User: The target is a VbhA domain-containing antitoxin protein from Pseudomonadota.

Target sequence: MDADFLSWQRHRAVENAVASQRLEGLEVDAETIADMHRIADGEVTTEEIVEKVKRRILAGEFGI

Starting antibody Fv, numbered sequentially along each chain: VH: QVQLVQSGAEVKKPGASVKVSCKASGYTFTSYWINWVRQAPRQGLEWMGMIDSDDGDTRYAQKFKDRVTMTRDTSTSTVYMELSSLRSEDTAVYYCARMSKSFNTSWLLDYWGQGTLVTVSS VL: DIVMTQTPLSLSVTPGQPASISCRSSESLLNIIGLNYLYWYLHKPGQPPQLLIYLATLRFSGVPDRFSGSGSGTDFTLKISRVEAEDVGVYYCMQSLQVTPTFGGGTKVEIK

In silico complex, binder last:
Amino acid sequence: MDADFLSWQRHRAVENAVASQRLEGLEVDAETIADMHRIADGEVTTEEIVEKVKRRILAGEFGI
Amino acid sequence: QVQLVQSGAEVKKPGASVKVSCKASGYTFTSYWINWVRQAPRQGLEWMGMIDSDDGDTRYAQKFKDRVTMTRDTSTSTVYMELSSLRSEDTAVYYCARMSKSFNTSWLLDYWGQGTLVTVSS
Amino acid sequence: DIVMTQTPLSLSVTPGQPASISCRSSESLLNIIGLNYLYWYLHKPGQPPQLLIYLATLRFSGVPDRFSGSGSGTDFTLKISRVEAEDVGVYYCMQSLQVTPTFGGGTKVEIK
Repeated sequence: MDADFLSWQRHRAVENAVASQRLEGLEVDAETIADMHRIADGEVTTEEIVEKVKRRILAGEFGI
Repeated sequence: QVQLVQSGAEVKKPGASVKVSCKASGYTFTSYWINWVRQAPRQGLEWMGMIDSDDGDTRYAQKFKDRVTMTRDTSTSTVYMELSSLRSEDTAVYYCARMSKSFNTSWLLDYWGQGTLVTVSS
Repeated sequence: DIVMTQTPLSLSVTPGQPASISCRSSESLLNIIGLNYLYWYLHKPGQPPQLLIYLATLRFSGVPDRFSGSGSGTDFTLKISRVEAEDVGVYYCMQSLQVTPTFGGGTKVEIK
């Protein structure tokens, strides 16, 4: 498989995961979607996203 | 400030139905799901289902889907759970709990009602 | 369904001593971006369950720092660094990766 097809497959997986969450009644905000695509591109690590989600929760972004 | 207040204890006979209410206050009712979780004596916690307070969409645990009905009334910020064809093993404390709709904090049951004891006895 | 297995079933702990509770899931609880959909609740008799830890490691508002969560994938641990009398109750892990959340069987913590 060439690298362009594998990249396309990773980004399609992000889109499918977002669609699946919305079908379960969950809202996925634009920043989260962008971060999922950054993971698919190898731009950020899971540890970085976990810390970012923690900061966003503490900042009150998700109503908890 | 966030509060979920449930209706009072019920005593029922086998074969009857029970309808428990959960009145929400202190937050935007239609922005959250309400879940129902029960605990029978000497048992663990058991998820029964949930309702989207906005559009009334429901998800039921397979064990209960033929006997449970959840509804809501946005004008009173109240959710109802009705369980039919009661049996003695349905004796339990029934809790409502609020859940954020956000993916990042989904399934987090942050505020709970005080519980409603339902006793099923002949 | 994802099966959640907790060990031990009960703990009897001297006040001030540590406690450790294990939770294992039948499937990985990681989502696509690396969040573990694993939660810890404490259920005291006569009170509703209270949330302690969400996303495996994050303490909920107002939870003392003697509570900590760790683990990833299928193996998770809740630790209480120094057990206090107010910590008595039944601890539950819960997964929420699938639409139907499931709870572990519970771990009863008592003071001896």

Reply: Every structure and outcome here is a computed prediction, with no laboratory measurement behind it.

User: What does light Y54G do?

Reply: Predicted affinity is lower, so the starting design remains the reference. Light Tyr54, a framework residue, rests against target Ile57. Glycine removes the ring, probably uncovering that hydrophobic side chain, and the variant cannot be placed reliably on the target.

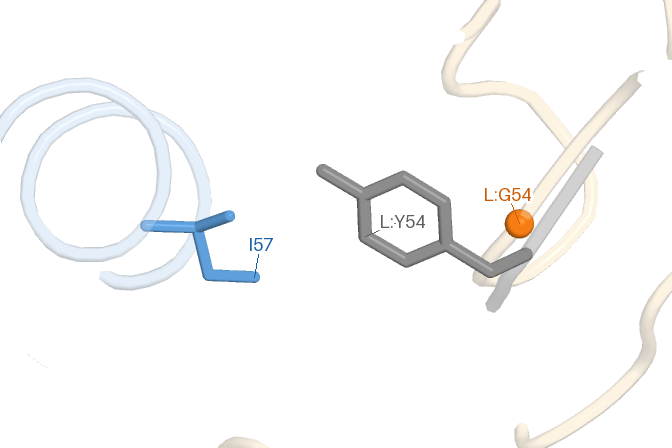
Light Y54G laid onto the reference pose near target Ile57, with the old side chain gray, the new residue orange and the target blue. Dashes in these pictures mark polar contacts in a single prediction; a bond that most other predictions lack is treated as absent in the text.

User: And heavy K101R?

Reply: It is predicted to be tolerated, leaving the reference unchanged. Both residues at this CDR-H3 position form a backbone hydrogen bond with target Glu27. Arginine adds a salt bridge to it, perhaps offset by losses elsewhere, including heavy Trp33's packing against target Gly25.

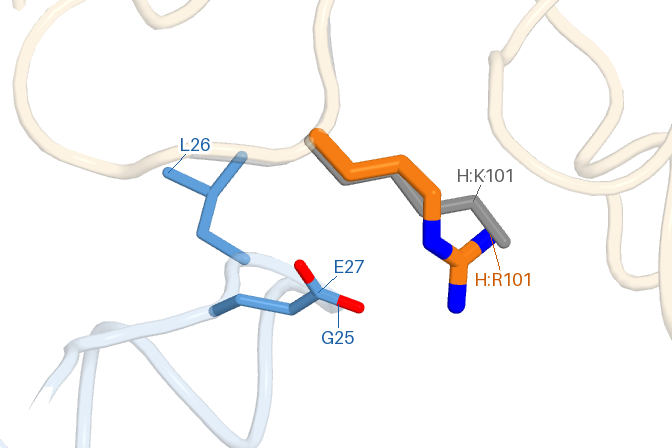
Heavy K101R with target Gly25, Leu26 and Glu27.

User: What about heavy F103Q?

Reply: The modelled interface deteriorates sharply. Heavy Phe103 in CDR-H3 nestles among target Gln21, Val28, Thr32 and Met36 while its backbone bonds to target Glu27. Glutamine gives no dependable pose, suggesting that a polar amide cannot replace the ring's packing.

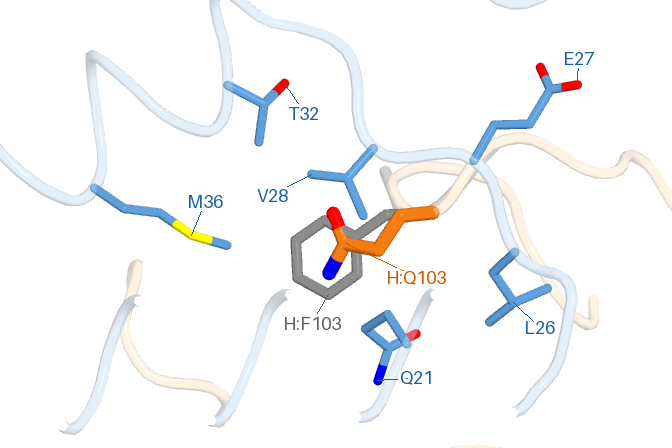
Heavy F103Q with target Gln21, Val28, Thr32 and Met36.

User: How does heavy S102I fare?

Reply: Predicted affinity is about the same, and serine stays. Either side chain lies against target Phe62, so the extra hydrophobic bulk finds no new partner.

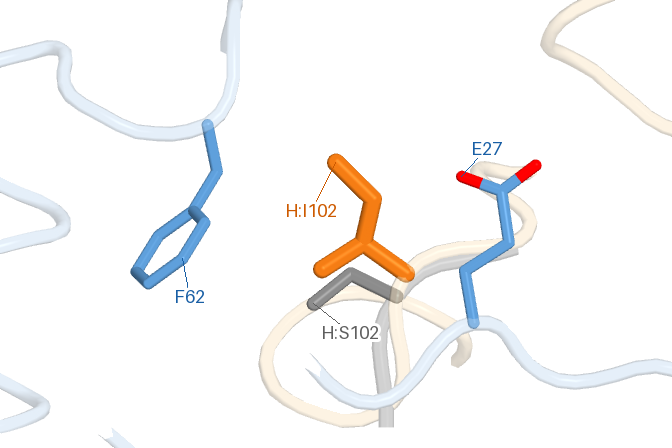
Heavy S102I with target Glu27 and Phe62.

User: What happens with light T57D?

Reply: The modelled interface improves, and this variant becomes the reference. Light Thr57 in CDR-L2 has no consistent target contact, whereas aspartate forms a salt bridge with target Lys54. Pairing with that positive charge likely explains the gain.

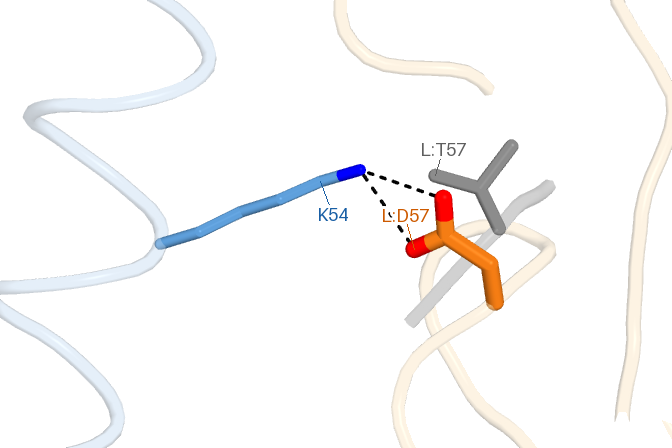
Light T57D with target Lys54.

User: And heavy W107Y/light Y54F?

Reply: The pair is predicted to be tolerated but is not carried forward. Heavy Trp107 only grazes target Leu26, and tyrosine remains similarly peripheral. Light Phe54 keeps the contacts with target Ile57 and Ile64, suggesting that the ring matters there more than the hydroxyl.

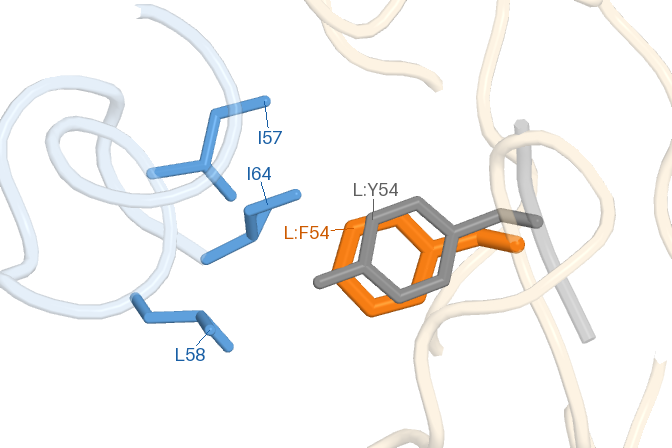
Light Y54F with target Ile57, Leu58 and Ile64.

User: What about heavy T105L/W107R?

Reply: Predicted affinity is higher, and both CDR-H3 mutations join the reference. Heavy Leu105 meets target Ile57, Phe62 and Ile64 as threonine does, but offers them a more hydrophobic surface. Heavy Arg107 replaces a glancing contact with packing against target Leu26 and a salt bridge to target Glu24. Either mutation, or both, could be responsible.

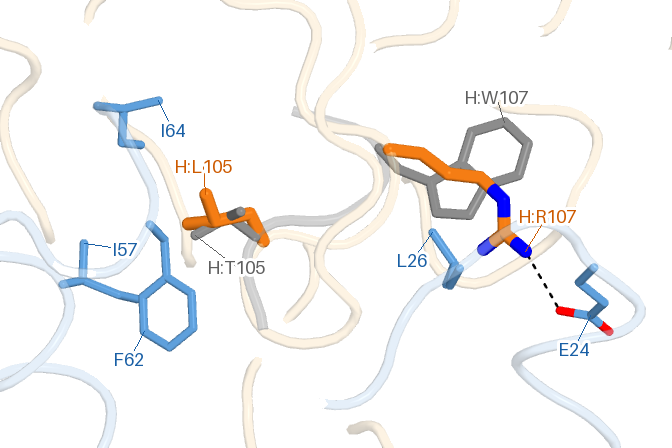
Heavy T105L/W107R with target Glu24, Leu26, Ile57, Phe62 and Ile64.

User: What does heavy W33Y do?

Reply: The modelled interface holds steady, and tryptophan stays. At this CDR-H1 position, both residues lie against target Gly25 and hydrogen-bond to its backbone. Either aromatic donor seems adequate.

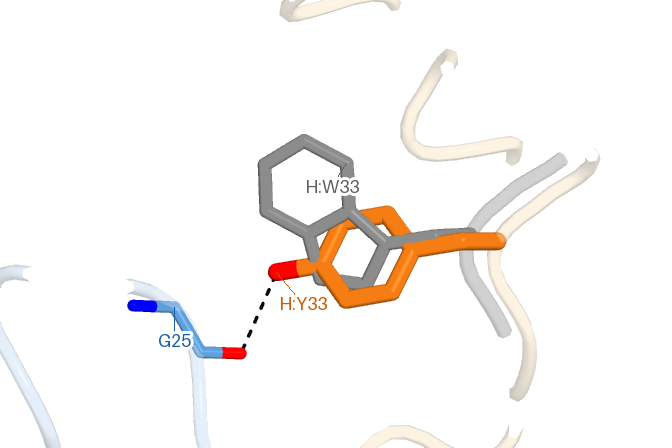
Heavy W33Y with target Gly25.

User: How about heavy F103N/light L55W?

Reply: This pair is predicted to be severely damaging. In the reference, heavy Phe103 contacts target Gln21, Leu26, Val28 and Thr32, while light Leu55 in CDR-L2 skims target Lys54 and Ile57. The variant has no trustworthy placement. Losing the heavy-chain ring plausibly hurts, as with glutamine, but this variant cannot separate the two mutations.

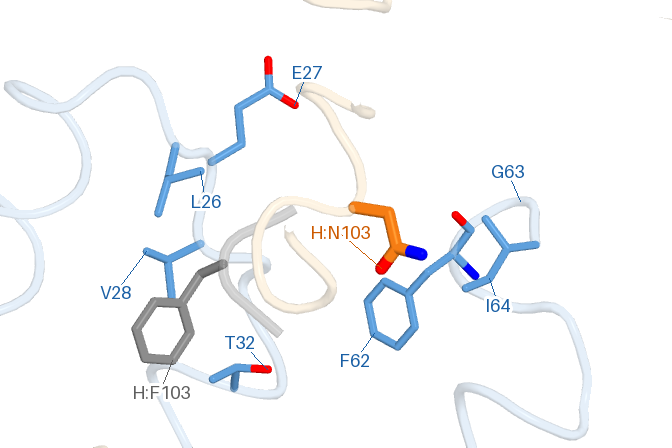
Heavy F103N laid onto the reference pose, with target Leu26, Val28, Thr32 and Phe62.

User: And heavy S102P?

Reply: Predicted affinity is much lower. Heavy Ser102 only brushes the target in this reference. Proline reaches target Ile64, but heavy Trp33 and Arg59 lose their hydrogen bonds to the backbone of target Gly25 and Leu23. Since isoleucine is tolerated, proline's constrained backbone probably distorts the loop.

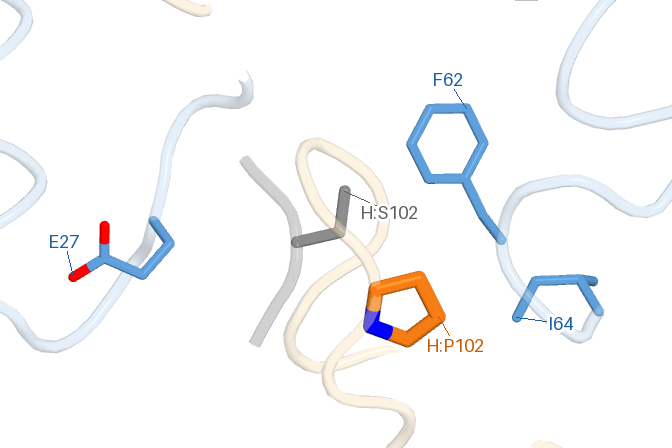
Heavy S102P with target Glu27, Phe62 and Ile64.

User: What happens with heavy N104F?

Reply: The modelled interface deteriorates greatly. Heavy Asn104 in CDR-H3 hydrogen-bonds to target Asp29 and Thr32 and sits against target Val53 and Phe62. Phenylalanine retains the packing without those bonds, and neighbouring heavy Leu105 loses contact with target Phe62. The ring may crowd the site.

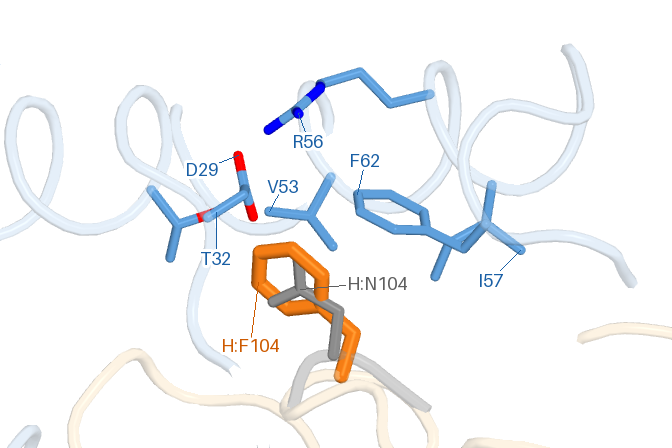
Heavy N104F with target Asp29, Thr32, Val53 and Phe62.

User: And heavy N104S?

Reply: Serine is predicted to be tolerated, though the reference keeps asparagine. It still meets target Phe62 but loses the contact with target Val53 and both hydrogen bonds. Those bonds therefore look dispensable, at least with a small polar replacement.

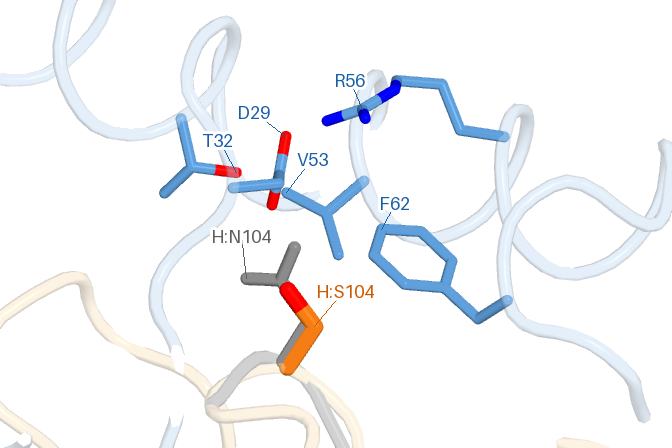
Heavy N104S with target Asp29, Thr32, Val53 and Phe62.

User: What does light L55W do alone?

Reply: Predicted affinity is far lower. Tryptophan presses against target Ile57, which leucine only skims. That added contact does not explain the drop, although the large ring may fit poorly. This mutation could thus also contribute to the result of its pairing with heavy F103N.

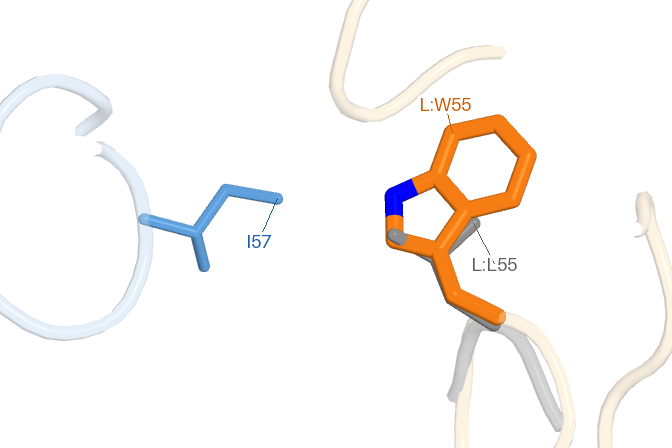
Light L55W with target Ile57.

User: How does heavy N104G fare?

Reply: It is predicted to be highly damaging. Glycine gives up asparagine's hydrogen bonds and packing, leaving faint contact with target Val53 and Ile57. Heavy Trp33 and Arg59 also lose their bonds to the target backbone. Given the serine result, lost packing or excess flexibility is a likelier cause than the loss of asparagine's bonds.

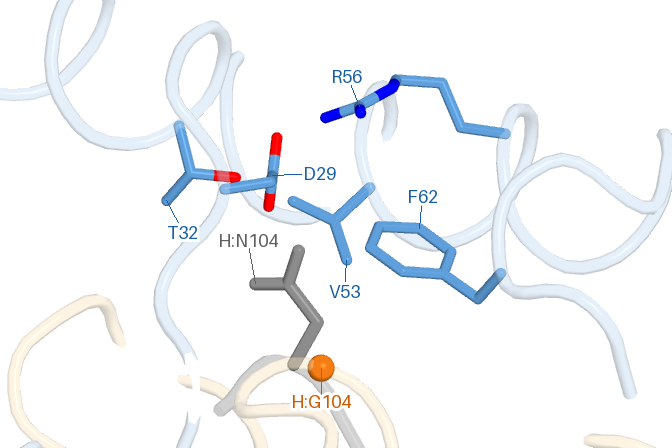
Heavy N104G with target Asp29, Thr32, Val53 and Phe62.

User: What about heavy S106G?

Reply: The modelled interface improves greatly, making this the reference. Serine and glycine alike scarcely reach target Leu26, so direct contacts do not explain the gain. Elsewhere, heavy Arg107 gains a hydrogen bond to target Glu24's backbone, light Leu58 meets target Ile57, and light Phe60 meets target Ile64, while heavy Arg59 and Lys101 lose some packing. Glycine may let CDR-H3 settle in a way that seats both chains better.

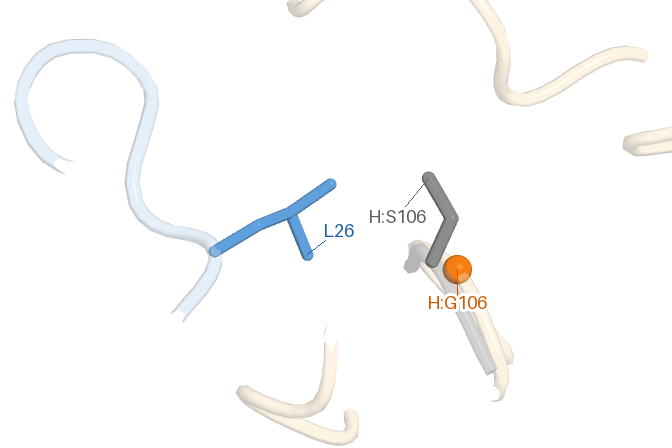
Heavy S106G with target Leu26.

User: And heavy N104T/L105K?

Reply: Predicted affinity is lower. Heavy Thr104 stays against target Val53 and Phe62 but lacks asparagine's hydrogen bonds. Heavy Lys105 still meets target Ile57 and bonds to target Gly63's backbone, yet gives up leucine's contacts with target Phe62 and Ile64. Heavy Leu108, light Tyr54 and light Phe60 also lose target Ile64. A charge may suit this hydrophobic patch poorly, though neither mutation is tested alone.

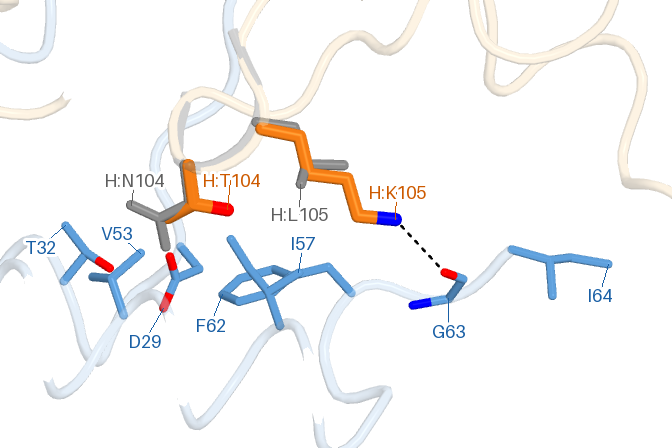
Heavy N104T/L105K with target Asp29, Thr32, Phe62, Gly63 and Ile64.

User: What does heavy N104L do?

Reply: It is predicted to be damaging. Leucine lies against target Thr32, Val53 and Phe62 without asparagine's hydrogen bonds, and light Leu58 loses contact with target Ile57. As with phenylalanine, hydrophobic bulk seems ill suited beside the polar target Asp29 and Thr32.

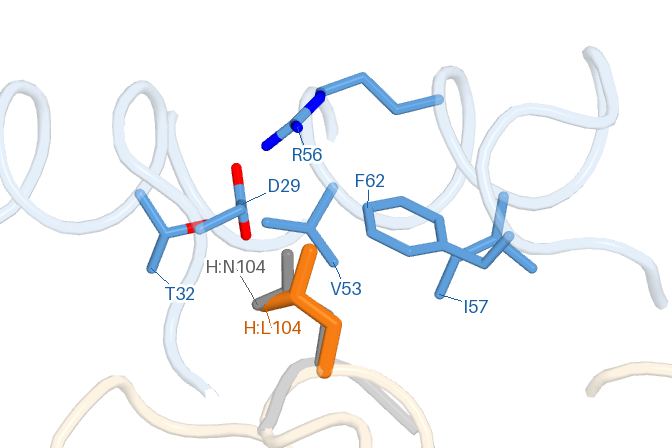
Heavy N104L with target Asp29, Thr32, Val53 and Phe62.

User: Which variant ranks highest overall?

Reply: The one carrying heavy T105L/W107R/S106G and light T57D, whose predicted affinity is far higher than the starting design's. Its interface is modelled with confidence.

Its sequence: VH: QVQLVQSGAEVKKPGASVKVSCKASGYTFTSYWINWVRQAPRQGLEWMGMIDSDDGDTRYAQKFKDRVTMTRDTSTSTVYMELSSLRSEDTAVYYCARMSKSFNLGRLLDYWGQGTLVTVSS VL: DIVMTQTPLSLSVTPGQPASISCRSSESLLNIIGLNYLYWYLHKPGQPPQLLIYLADLRFSGVPDRFSGSGSGTDFTLKISRVEAEDVGVYYCMQSLQVTPTFGGGTKVEIK

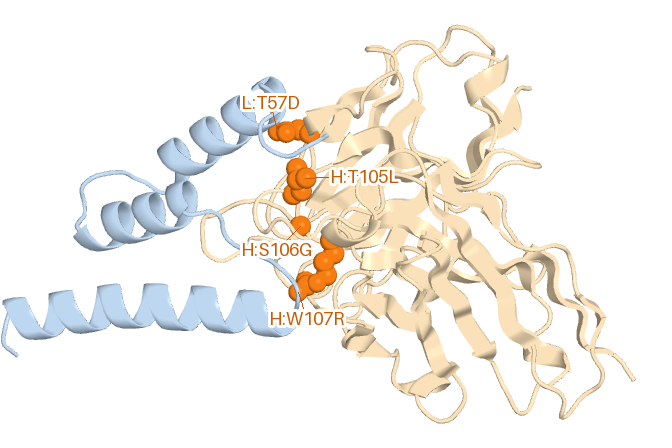
The whole final complex, with the target pale blue, the binder pale orange and the side chains that differ from the start as orange spheres.

User: What does this target want from a binder?

Reply: The predictions favor an interface centred on heavy CDR-H3, with phenylalanine at 103, a small polar asparagine or serine at 104, and glycine at 106. As a pair, heavy Leu105 against target Ile57, Phe62 and Ile64 and heavy Arg107 opposite target Glu24 are predicted to be advantageous. Support comes from an aromatic hydrogen-bond donor at heavy 33, an aromatic ring at light 54, and aspartate at light 57 facing target Lys54.

They argue against proline at heavy 102, polar amides at heavy 103, glycine or bulky hydrophobic residues at heavy 104, glycine at light 54 and tryptophan at light 55. Lysine at heavy 105 is also suspect, though that evidence comes only from a paired mutation.